# Redesigning an antibody against adenosylcobinamide kinase

Our target is adenosylcobinamide kinase from Thermodesulfobacteriota: MAKIILATGGSRSGKSGYTQNIAESLPGKRAFVATCPAPSEEDPEMLERVVRHQQDRFGADWDTIEEELDLQRVLREYTDVNILLIDCLTLWISNLIHQNPDISEDELTAICRELIQLSKQRGGTVIFVTNEVGCGIVPANSIARKFRDLSGRCNQAIAKGADEVIFFSCGLPLFLKK

We start from this antibody Fv: VH: QVQLQESGPGLVKPSETLSLTCTVSGGSINSRGFQWGWIRQPPGKGLEWIGSISGSGSTDYNPSLKSRVTISVDTSKNQFSLKMNSMTAADTAVYYCARFYGSYYRTNGKSTYNIVFYWGQGTLVTVSS VL: QSALTQPPSVSGAPGQRVAISCTGSSANIGAGNFVHWYQQLPRTAPKLLIYGNDYRASGVPDRFSGSQSGTSASLVITGLQPEDEADYFCQSYDVSLDGVVFGTGTKVTVL

Backbone model:
């Protein structure tokens, strides 16, 4: 069964560097899962810039898997990859809401439970990265509130199935679950 | 909130075809990762899955019923439907339309993770002469 | 025969614990497929209660819990309440029947 790590914290909290170091310390084939939406045909230059930025971060020792929505497919089909780094689930939730505006918190929780099940059916390590968005001011509009609420449910569901949960603040890790 | 409402006849003669429609409101039938389907319950008995369809038209049927069942989607009306041929008295049941969560994670495109989050109210279909 | 078997009925007094078994096979629960549970009040549609073996749906009280072991699953109701009187169905996927299967159903009676 794969080891499952959830890394969470605010923007620029050190979680990306720490999770990259974990993945690079482990044996086997590594892949970064890019959850960025594909730019429209009107802006193919934006897609190229995003892909280049990610490749500059990880270098040639990483494969890149592009998947905006179907993380279940990635976990199920890329079985020759030993270390998957999914950075981040927060953008993935934004993509899900855009595609499925009527998705409920229970339905999102079910997807996250499936991600955990599929991860446990693998070998190696799966690393999920999220942002902490639930501690801020309650947003005024309904879409932003839904995004915040769904992000919180995702963090809870992934954390329940993870082997380690690490919260990052000020560049320092705090292990919430080990 | 997603809501599902069945419509169609409550009485069908033996050997005739049942035709039911489910109207979806509060959500899109094209939502990815969800299936739309039919479940029936004979009076006083358990639940039987009939089949499901994705918004793109991919179908999955109960093999015991597959020869008589067609499920279709009409995205322009936000509806999906059931047709069941050669009805008999054994087909008398409450018919529910439903929204299933289930991604395709088998090589044949079938999900083994079929959660029914939303049920219609159900419509009784009686097969009688 | 039924791929998922449940006792036809169970009963308990208010405040008691009842358990409902869902007995499957290597073709369904034993293949690693999840179990979901539905509550059906009289003359109503079923309602999702538990999904993914042990996750409670929104609004479901803590007194409901699910578990899975081997080829079987269980729904437990602690602190039984009069409003829990209903039919309960388990659900899984059966690889040999190539489809979604429901349990035979259990009527819970509150004495």
């Amino acid at each position: 069964m794969a080891k499952i790590i959830l890394a969470t914290g605010g923007s620029r909290s050190g979680k990306s560097g720490y999770t990259q170091n974990i993945a690079e310390s482990l044996p086997g084939k590594r892949a970064f899962v890019a959850t960025c939406p594909a730019p429209s045909e009107e802006d193919p230059e934006m897609l190229e810039r995003v892909v280049r930025h990610q490749q500059d971060r990880f270098g040639a020792d990483w494969d890149t898997i592009e998947e905006e929505l179907d993380l279940q497919r990635v976990l199920r089909e890329y079985t020759d990859v030993n270390i998957l780094l999914i950075d981040c689930l927060t953008l993935w939730i934004s993509n899900l809401i855009h595609q499925n505006p009527d998705i409920s918190e229970d339905e999102l929780t079910a997807i996250c439970r499936e991600l955990i099940q599929l991860s446990k059916q693998r070998g190696g390590t799966v690393i999920f990265v999220t942002n902490e968005v639930g501690c801020g001011i309650v947003p005024a509009n309904s879409i932003a509130r839904k995004f915040r609420d769904l992000s919180g449910r995702c963090n809870q569901a992934i954390a329940k199935g993870a082997d380690e949960v690490i919260f990052f603040s000020c560049g320092l890790p705090l292990f919430l679950k080990k | 909130q997603v809501q599902l409402q069945e419509s169609g006849p409550g009485l069908v003669k033996p050997s005739e075809t049942l035709s039911l429609t489910c109207t979806v409101s509060g959500g899109s039938i094209n939502s990815r990762g969800f299936q739309w389907g039919w479940i029936r319950q004979p009076p006083g008995k358990g639940l039987e899955w009939i089949g499901s369809i994705s918004g793109s038209g991919s179908t999955d049927y109960n093999p015991s019923l597959k020869s008589r069942v067609t499920i279709s989607v009409d995205t322009s009306k936000n509806q999906f439907s059931l047709k069941m041929n050669s009805m008999t008295a054994a087909d008398t049941a409450v018919y529910y339309c439903a929204r299933f969560y289930g991604s395709y994670y088998r090589t044949n495109g079938k999900s083994t993770y079929n959660i029914v989050f939303y049920w219609g109210q159900g419509t009784l279909v009686t097969v009688s002469s | 025969q039924s791929a998922l078997t449940q006792p036809p009925s169970v009963s308990g007094a208010p405040g008691q614990r009842v358990a409902i078994s869902c007995t499957g096979s290597s073709a369904n629960i034993g293949a690693g497929n999840f179990v979901h549970w539905y509550q059906q009040l009289p003359r109503t549609a079923p309602k999702l209660l538990i999904y993914g073996n042990d996750y409670r749906a929104s609004g479901v009280p803590d007194r409901f819990s699910g578990s899975q072991s081997g080829t079987s699953a269980s729904l437990v109701i602690t602190g039984l309440q009069p409003e829990d009187e209903a039919d309960y169905f388990c659900q899984s996927y059966d690889v040999s029947l190539d489809g979604v299967v429901f349990g035979t159903g259990t009527k819970v009676t509150v004495l």

Every structure here is computed, and every verdict on binding comes from a prediction about the interface, not from a measurement.

## Light Y to W at position 93

Numbering each chain sequentially, we begin in CDR-L3 with Y to W at position 93. The tyrosine has no lasting contact with the target.

The replacement is predicted to be harmless, but brings no gain, so we keep the starting design. Tryptophan does not engage the target either, and a larger ring presumably adds little with nothing in reach.

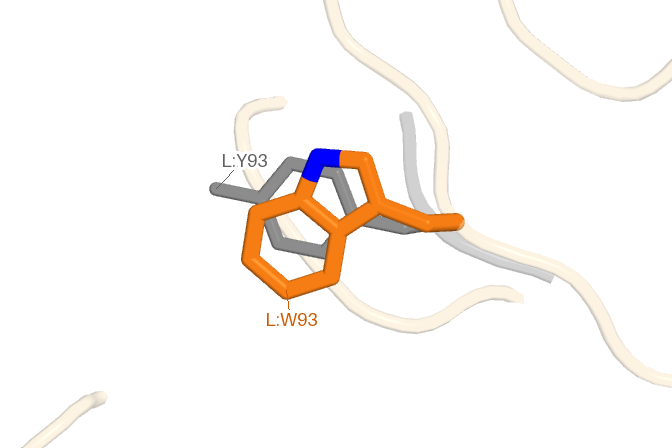
Light Y to W at position 93, with no target residue near enough to draw; in the close-ups, old side chains are gray, new ones orange and target residues blue. These views use one predicted model apiece and draw its polar contacts as dashes; the text counts only contacts that most of the models share.

## Heavy F to N at position 117

Now to CDR-H3, for F to N at position 117. The phenylalanine lies against target D106, E107 and A110, along a helix.

This variant is predicted to bind far worse, and we drop it. It cannot be placed on the target with confidence, so we have no new contacts to read. A small polar amide probably cannot cover the alanine and its neighbors as the flat ring does.

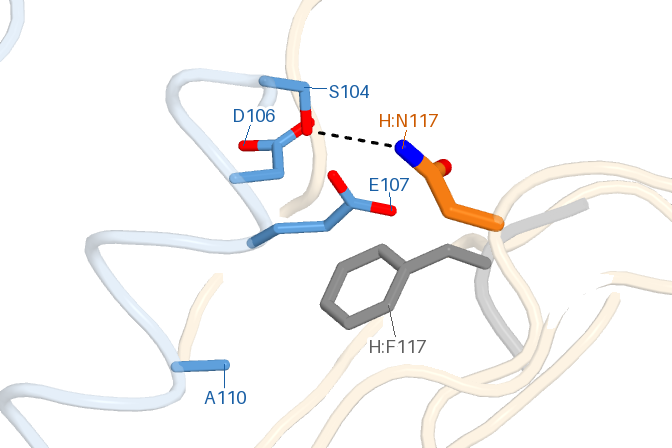
Heavy F to N at position 117, with target S104, D106, E107 and A110.

## Heavy I to V at position 115

In the same loop, consider I to V at position 115. The isoleucine only grazes target A110.

The replacement is predicted to improve binding, and this becomes the best design so far. Valine makes no steady target contact, and light G32 loses its backbone hydrogen bond to target Q117. A shorter side chain might let the loop settle more easily, but the contacts do not explain the gain.

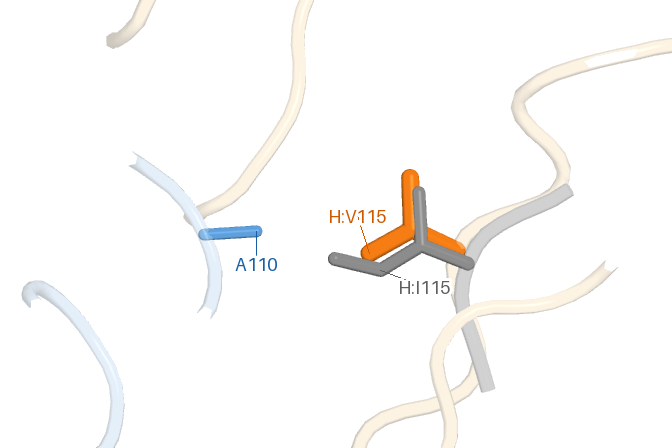
Heavy I to V at position 115, beside target A110.

## Light N to S at position 53

Next comes N to S at position 53, in CDR-L2, where the asparagine just brushes target R113.

Predicted binding stays about the same, and we keep asparagine. Serine has no lasting hold on the target. Light D54 gains a salt bridge with target R113, while heavy Y101 loses contact with target A110. Position 53 itself seems to contribute little.

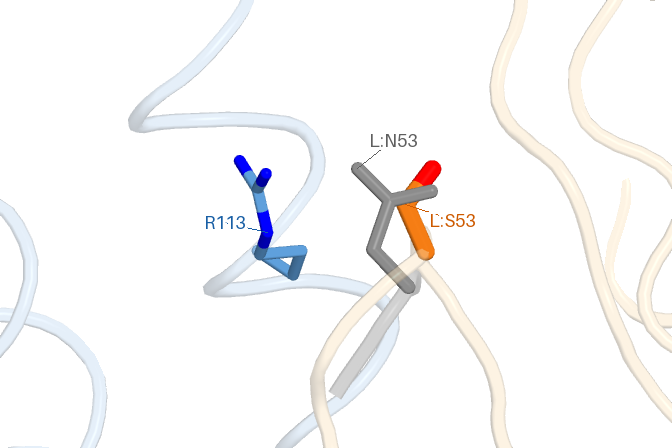
Light N to S at position 53, beside target R113.

## Heavy Y to D at position 105 and light V to A at position 100

Here we have two replacements together: heavy Y to D at position 105, in CDR-H3, and light V to A at position 100, in CDR-L3. The tyrosine rests against target R76 and hydrogen bonds to it through the backbone. The valine has no steady target contact.

The pair is predicted to be helpful, and both go into the best design so far. Aspartate stays against R76 without that hydrogen bond, and alanine stays off the target. Heavy S103 now meets target Q72, and heavy R106 forms a salt bridge with target E77, although it also nears the like charge of target R73.

An acid may suit this arginine-rich helix, and the loop may sit more favorably. We cannot, however, credit either replacement alone.

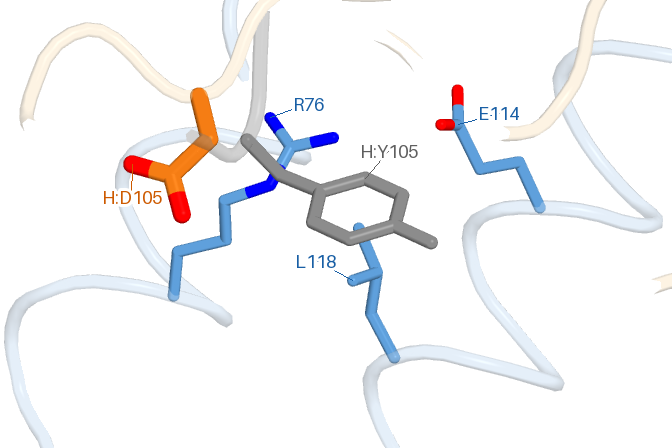
Heavy Y to D at position 105, with target R76, E114 and L118.

## Light R to Y at position 56

Back in CDR-L2, we try R to Y at position 56. The arginine makes only glancing contact with target D106.

This variant is predicted to bind about as well as the best design so far, and is not carried forward. Tyrosine skims target D106 and K160. Light D54 gains a backbone hydrogen bond to K160, but light Y51 gives up a hydrogen bond and its packing with D106. Those shifts may simply cancel.

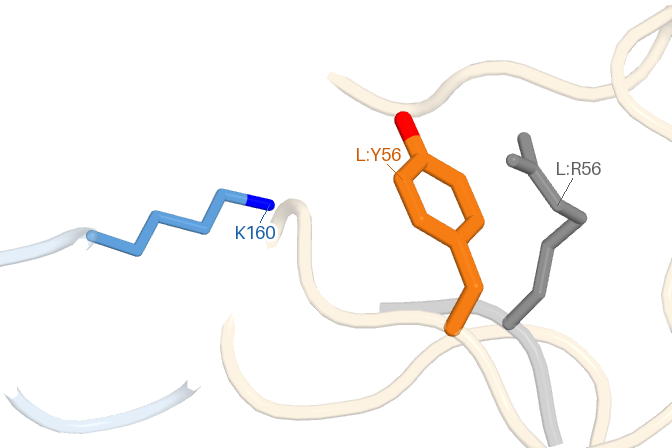
Light R to Y at position 56, beside target K160.

## Heavy R to M at position 99

At the base of CDR-H3, take R to M at position 99. The arginine forms salt bridges with target D102, in a loop, and E107, in the adjoining helix.

The replacement is predicted to impair binding, so arginine stays. Methionine merely grazes E107. Heavy Y118 picks up a hydrogen bond to that glutamate, but heavy R32, F34 and Y113 lose contacts with target N100, I103 and A110, respectively. Methionine offers length without charge, which suggests that this acidic patch needs a positive partner.

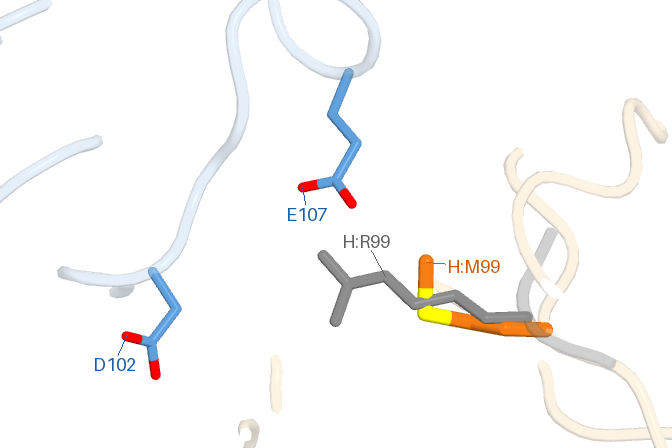
Heavy R to M at position 99, with target D102 and E107.

## Heavy Y to F at position 113

What about Y to F at position 113, also in CDR-H3? The tyrosine covers target A110 and E114 and hydrogen bonds to the backbone of A110.

Removing the hydroxyl is predicted to be harmless; with nothing gained, we keep tyrosine. Phenylalanine loses the hydrogen bond, but still covers both residues and also meets target R113. Elsewhere, heavy S31 gains a hydrogen bond to target N100, and heavy Y104 loses one to target R76. The ring seems to matter more than its hydroxyl.

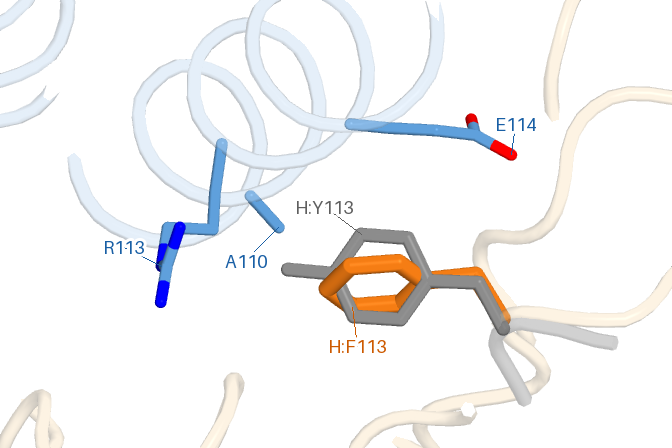
Heavy Y to F at position 113, with target A110, R113 and E114.

## Heavy Y to I at position 101

Another CDR-H3 replacement is Y to I at position 101. This tyrosine hydrogen bonds to target Q72 and E114 and nestles against A110, I111 and E114.

Here the variant is predicted to bind much worse, and we set it aside. Isoleucine contacts only target E107. Heavy S103 loses target Q72 and E114, and heavy Y104 loses its bond to target R76. Heavy Y104 and D105 now meet target D70, with D105 close to the like charge of target E77.

The tyrosine probably anchors the loop by spanning two helices, a job for which isoleucine lacks both the reach and the polar tip.

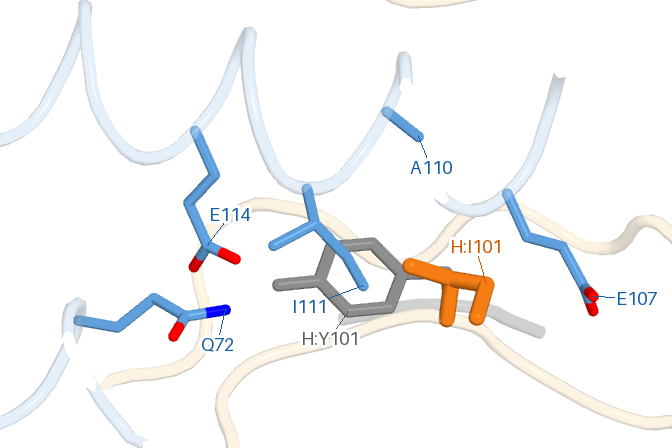
Heavy Y to I at position 101, with target Q72, E107, A110, I111 and E114.

## Heavy G to K at position 26 and light F to W at position 34

Now we pair heavy G to K at position 26, in CDR-H1, with light F to W at position 34, in CDR-L1. The glycine lightly brushes target D102, and the phenylalanine leans on target R113 and Q117.

Together they are predicted to be harmful, and neither is kept. Lysine still only brushes D102, forming no salt bridge, and tryptophan leans on the same residues as before. Lost backbone freedom or extra bulk could be responsible, but the contacts reveal neither the cause nor which replacement is at fault.

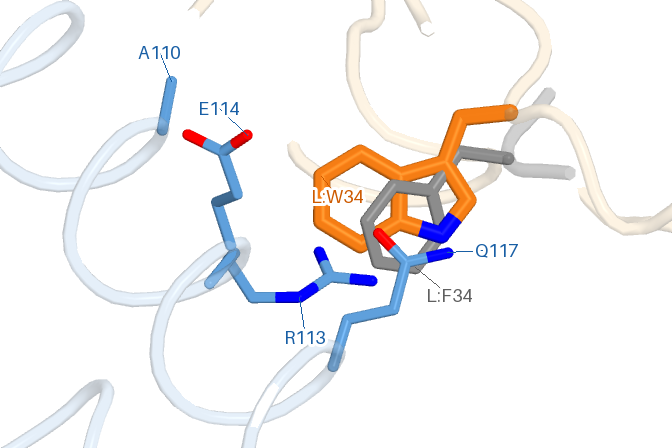
Light F to W at position 34, with target A110, R113, E114 and Q117.

## Light Y to F at position 51

In the light framework, we make Y to F at position 51. The tyrosine hydrogen bonds to the side chain and backbone of target D106, and lies across D106, T109 and A110.

The change is predicted to leave binding much as it is, and tyrosine remains. Phenylalanine keeps the packing without the hydrogen bonds. Again, the ring appears to do most of the work.

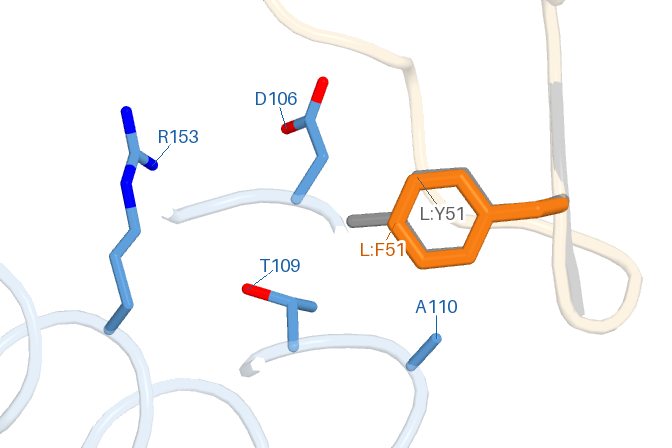
Light Y to F at position 51, with target D106, T109, A110 and R153.

## Heavy R to D at position 99 and D to T at position 105

We return to CDR-H3 with R to D at position 99 and D to T at position 105. The arginine bridges target D102 and E107, while the aspartate sits against target R76.

This combination is predicted to impair binding severely, and we discard it. No reliable bound arrangement emerges. Placing an acid opposite acids should be repulsive, which fits the methionine result, but we cannot separate that effect from the threonine's.

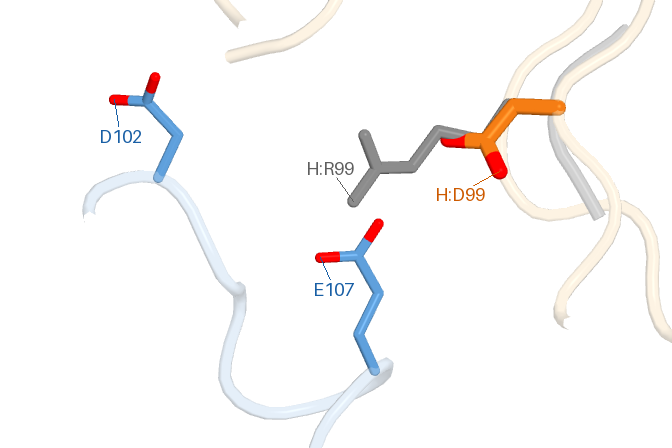
Heavy R to D at position 99, with target D102 and E107.

## Heavy R to G at position 32

Over in CDR-H1, consider R to G at position 32. The arginine touches target L69, and its backbone hydrogen bonds to target N100.

Losing the whole side chain is predicted to be harmless, though no better, so we retain arginine. Glycine gives up L69 but preserves the backbone bond, and heavy S31 comes against N100. In this design, the side chain seems dispensable.

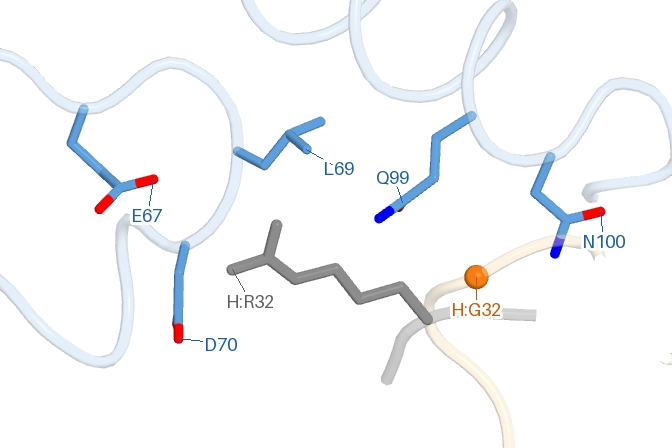
Heavy R to G at position 32, with target E67, L69, D70, Q99 and N100.

## Heavy R to Y at position 106 and F to Y at position 117

This variant combines R to Y at position 106 with F to Y at position 117, both in CDR-H3. The arginine pairs with target E77 and lies against the similarly charged R73. The phenylalanine covers target D106, E107 and A110.

The variant is predicted to bind far worse, and both replacements are dropped. Its position on the target is too uncertain to give contacts. Losing the salt bridge could hurt, as could burying a hydroxyl at 117, where polar asparagine also fares badly. Either or both may be responsible.

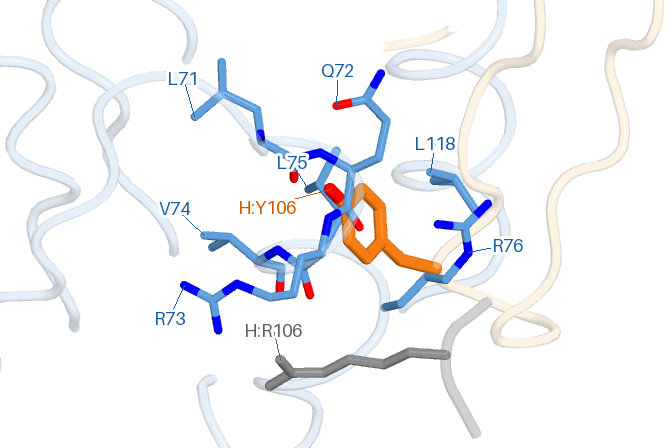
Heavy R to Y at position 106, laid onto the earlier design's pose, with target L71, Q72, R73, V74, L75, R76 and L118.

## Heavy G to I at position 33

In CDR-H1, we try G to I at position 33. The glycine makes no steady contact with the target.

This replacement is predicted to improve binding, and we carry it forward. Isoleucine fits against target L96, Q99 and N100, where a helix ends. Heavy R32 trades its backbone bond to N100 for a salt bridge with target E68 and contact with Q99, while heavy S31 hydrogen bonds to N100. The hydrophobic side chain likely fills unused space beside the leucine.

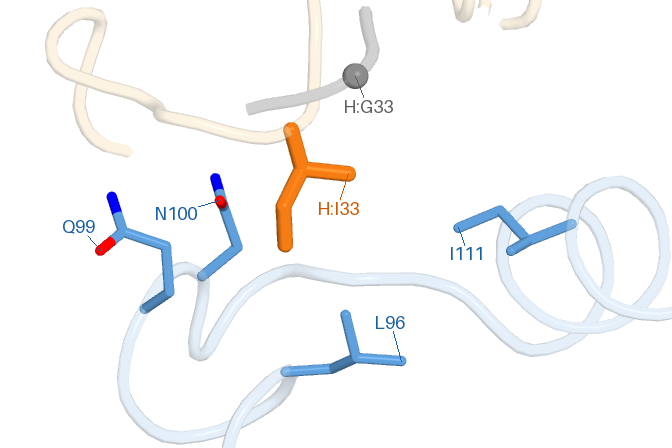
Heavy G to I at position 33, with target L96, Q99, N100 and I111.

## The resulting design

Our overall best carries heavy G to I at position 33, Y to D at position 105 and I to V at position 115, plus light V to A at position 100. Its modelled interface is confident, and it is predicted to bind far better than the start.

Here is its sequence: VH: QVQLQESGPGLVKPSETLSLTCTVSGGSINSRIFQWGWIRQPPGKGLEWIGSISGSGSTDYNPSLKSRVTISVDTSKNQFSLKMNSMTAADTAVYYCARFYGSYDRTNGKSTYNVVFYWGQGTLVTVSS VL: QSALTQPPSVSGAPGQRVAISCTGSSANIGAGNFVHWYQQLPRTAPKLLIYGNDYRASGVPDRFSGSQSGTSASLVITGLQPEDEADYFCQSYDVSLDGAVFGTGTKVTVL

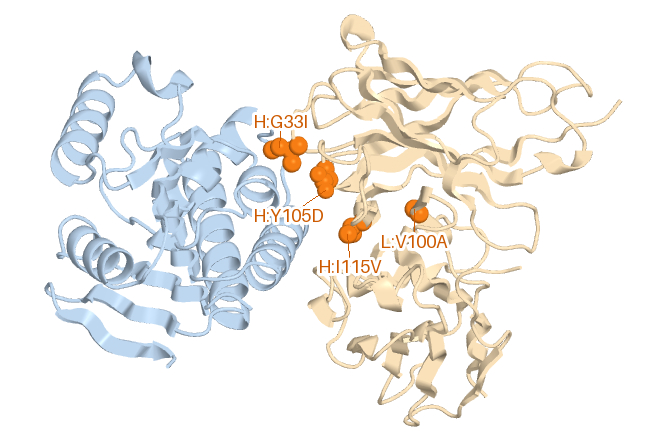
The final complex, with the target pale blue, the binder pale orange and side chains that differ from the start as orange spheres.

## What this target wants

The predictions favor a binder built around the target helix running through D106, E107, A110 and E114. They call for a positive side chain at heavy 99, facing target D102 and E107, a tyrosine at heavy 101, reaching target Q72 and E114, and a nonpolar ring at heavy 117. At heavy 113 and light 51, tyrosine and phenylalanine serve about equally.

Around that core, they favor a hydrophobic side chain at heavy 33, against target L96, and valine over isoleucine at heavy 115. Aspartate at heavy 105 with alanine at light 100 is supported only as a pair. Arginine at heavy 106 and phenylalanine at light 34 are prudent to keep, though neither is tested alone.

The things to avoid, on these predictions, are removing or reversing the charge at heavy 99, giving up the ring at heavy 101, and putting a polar side chain at heavy 117. The replacements tried at heavy 32 and light 53, 56 and 93 make little predicted difference.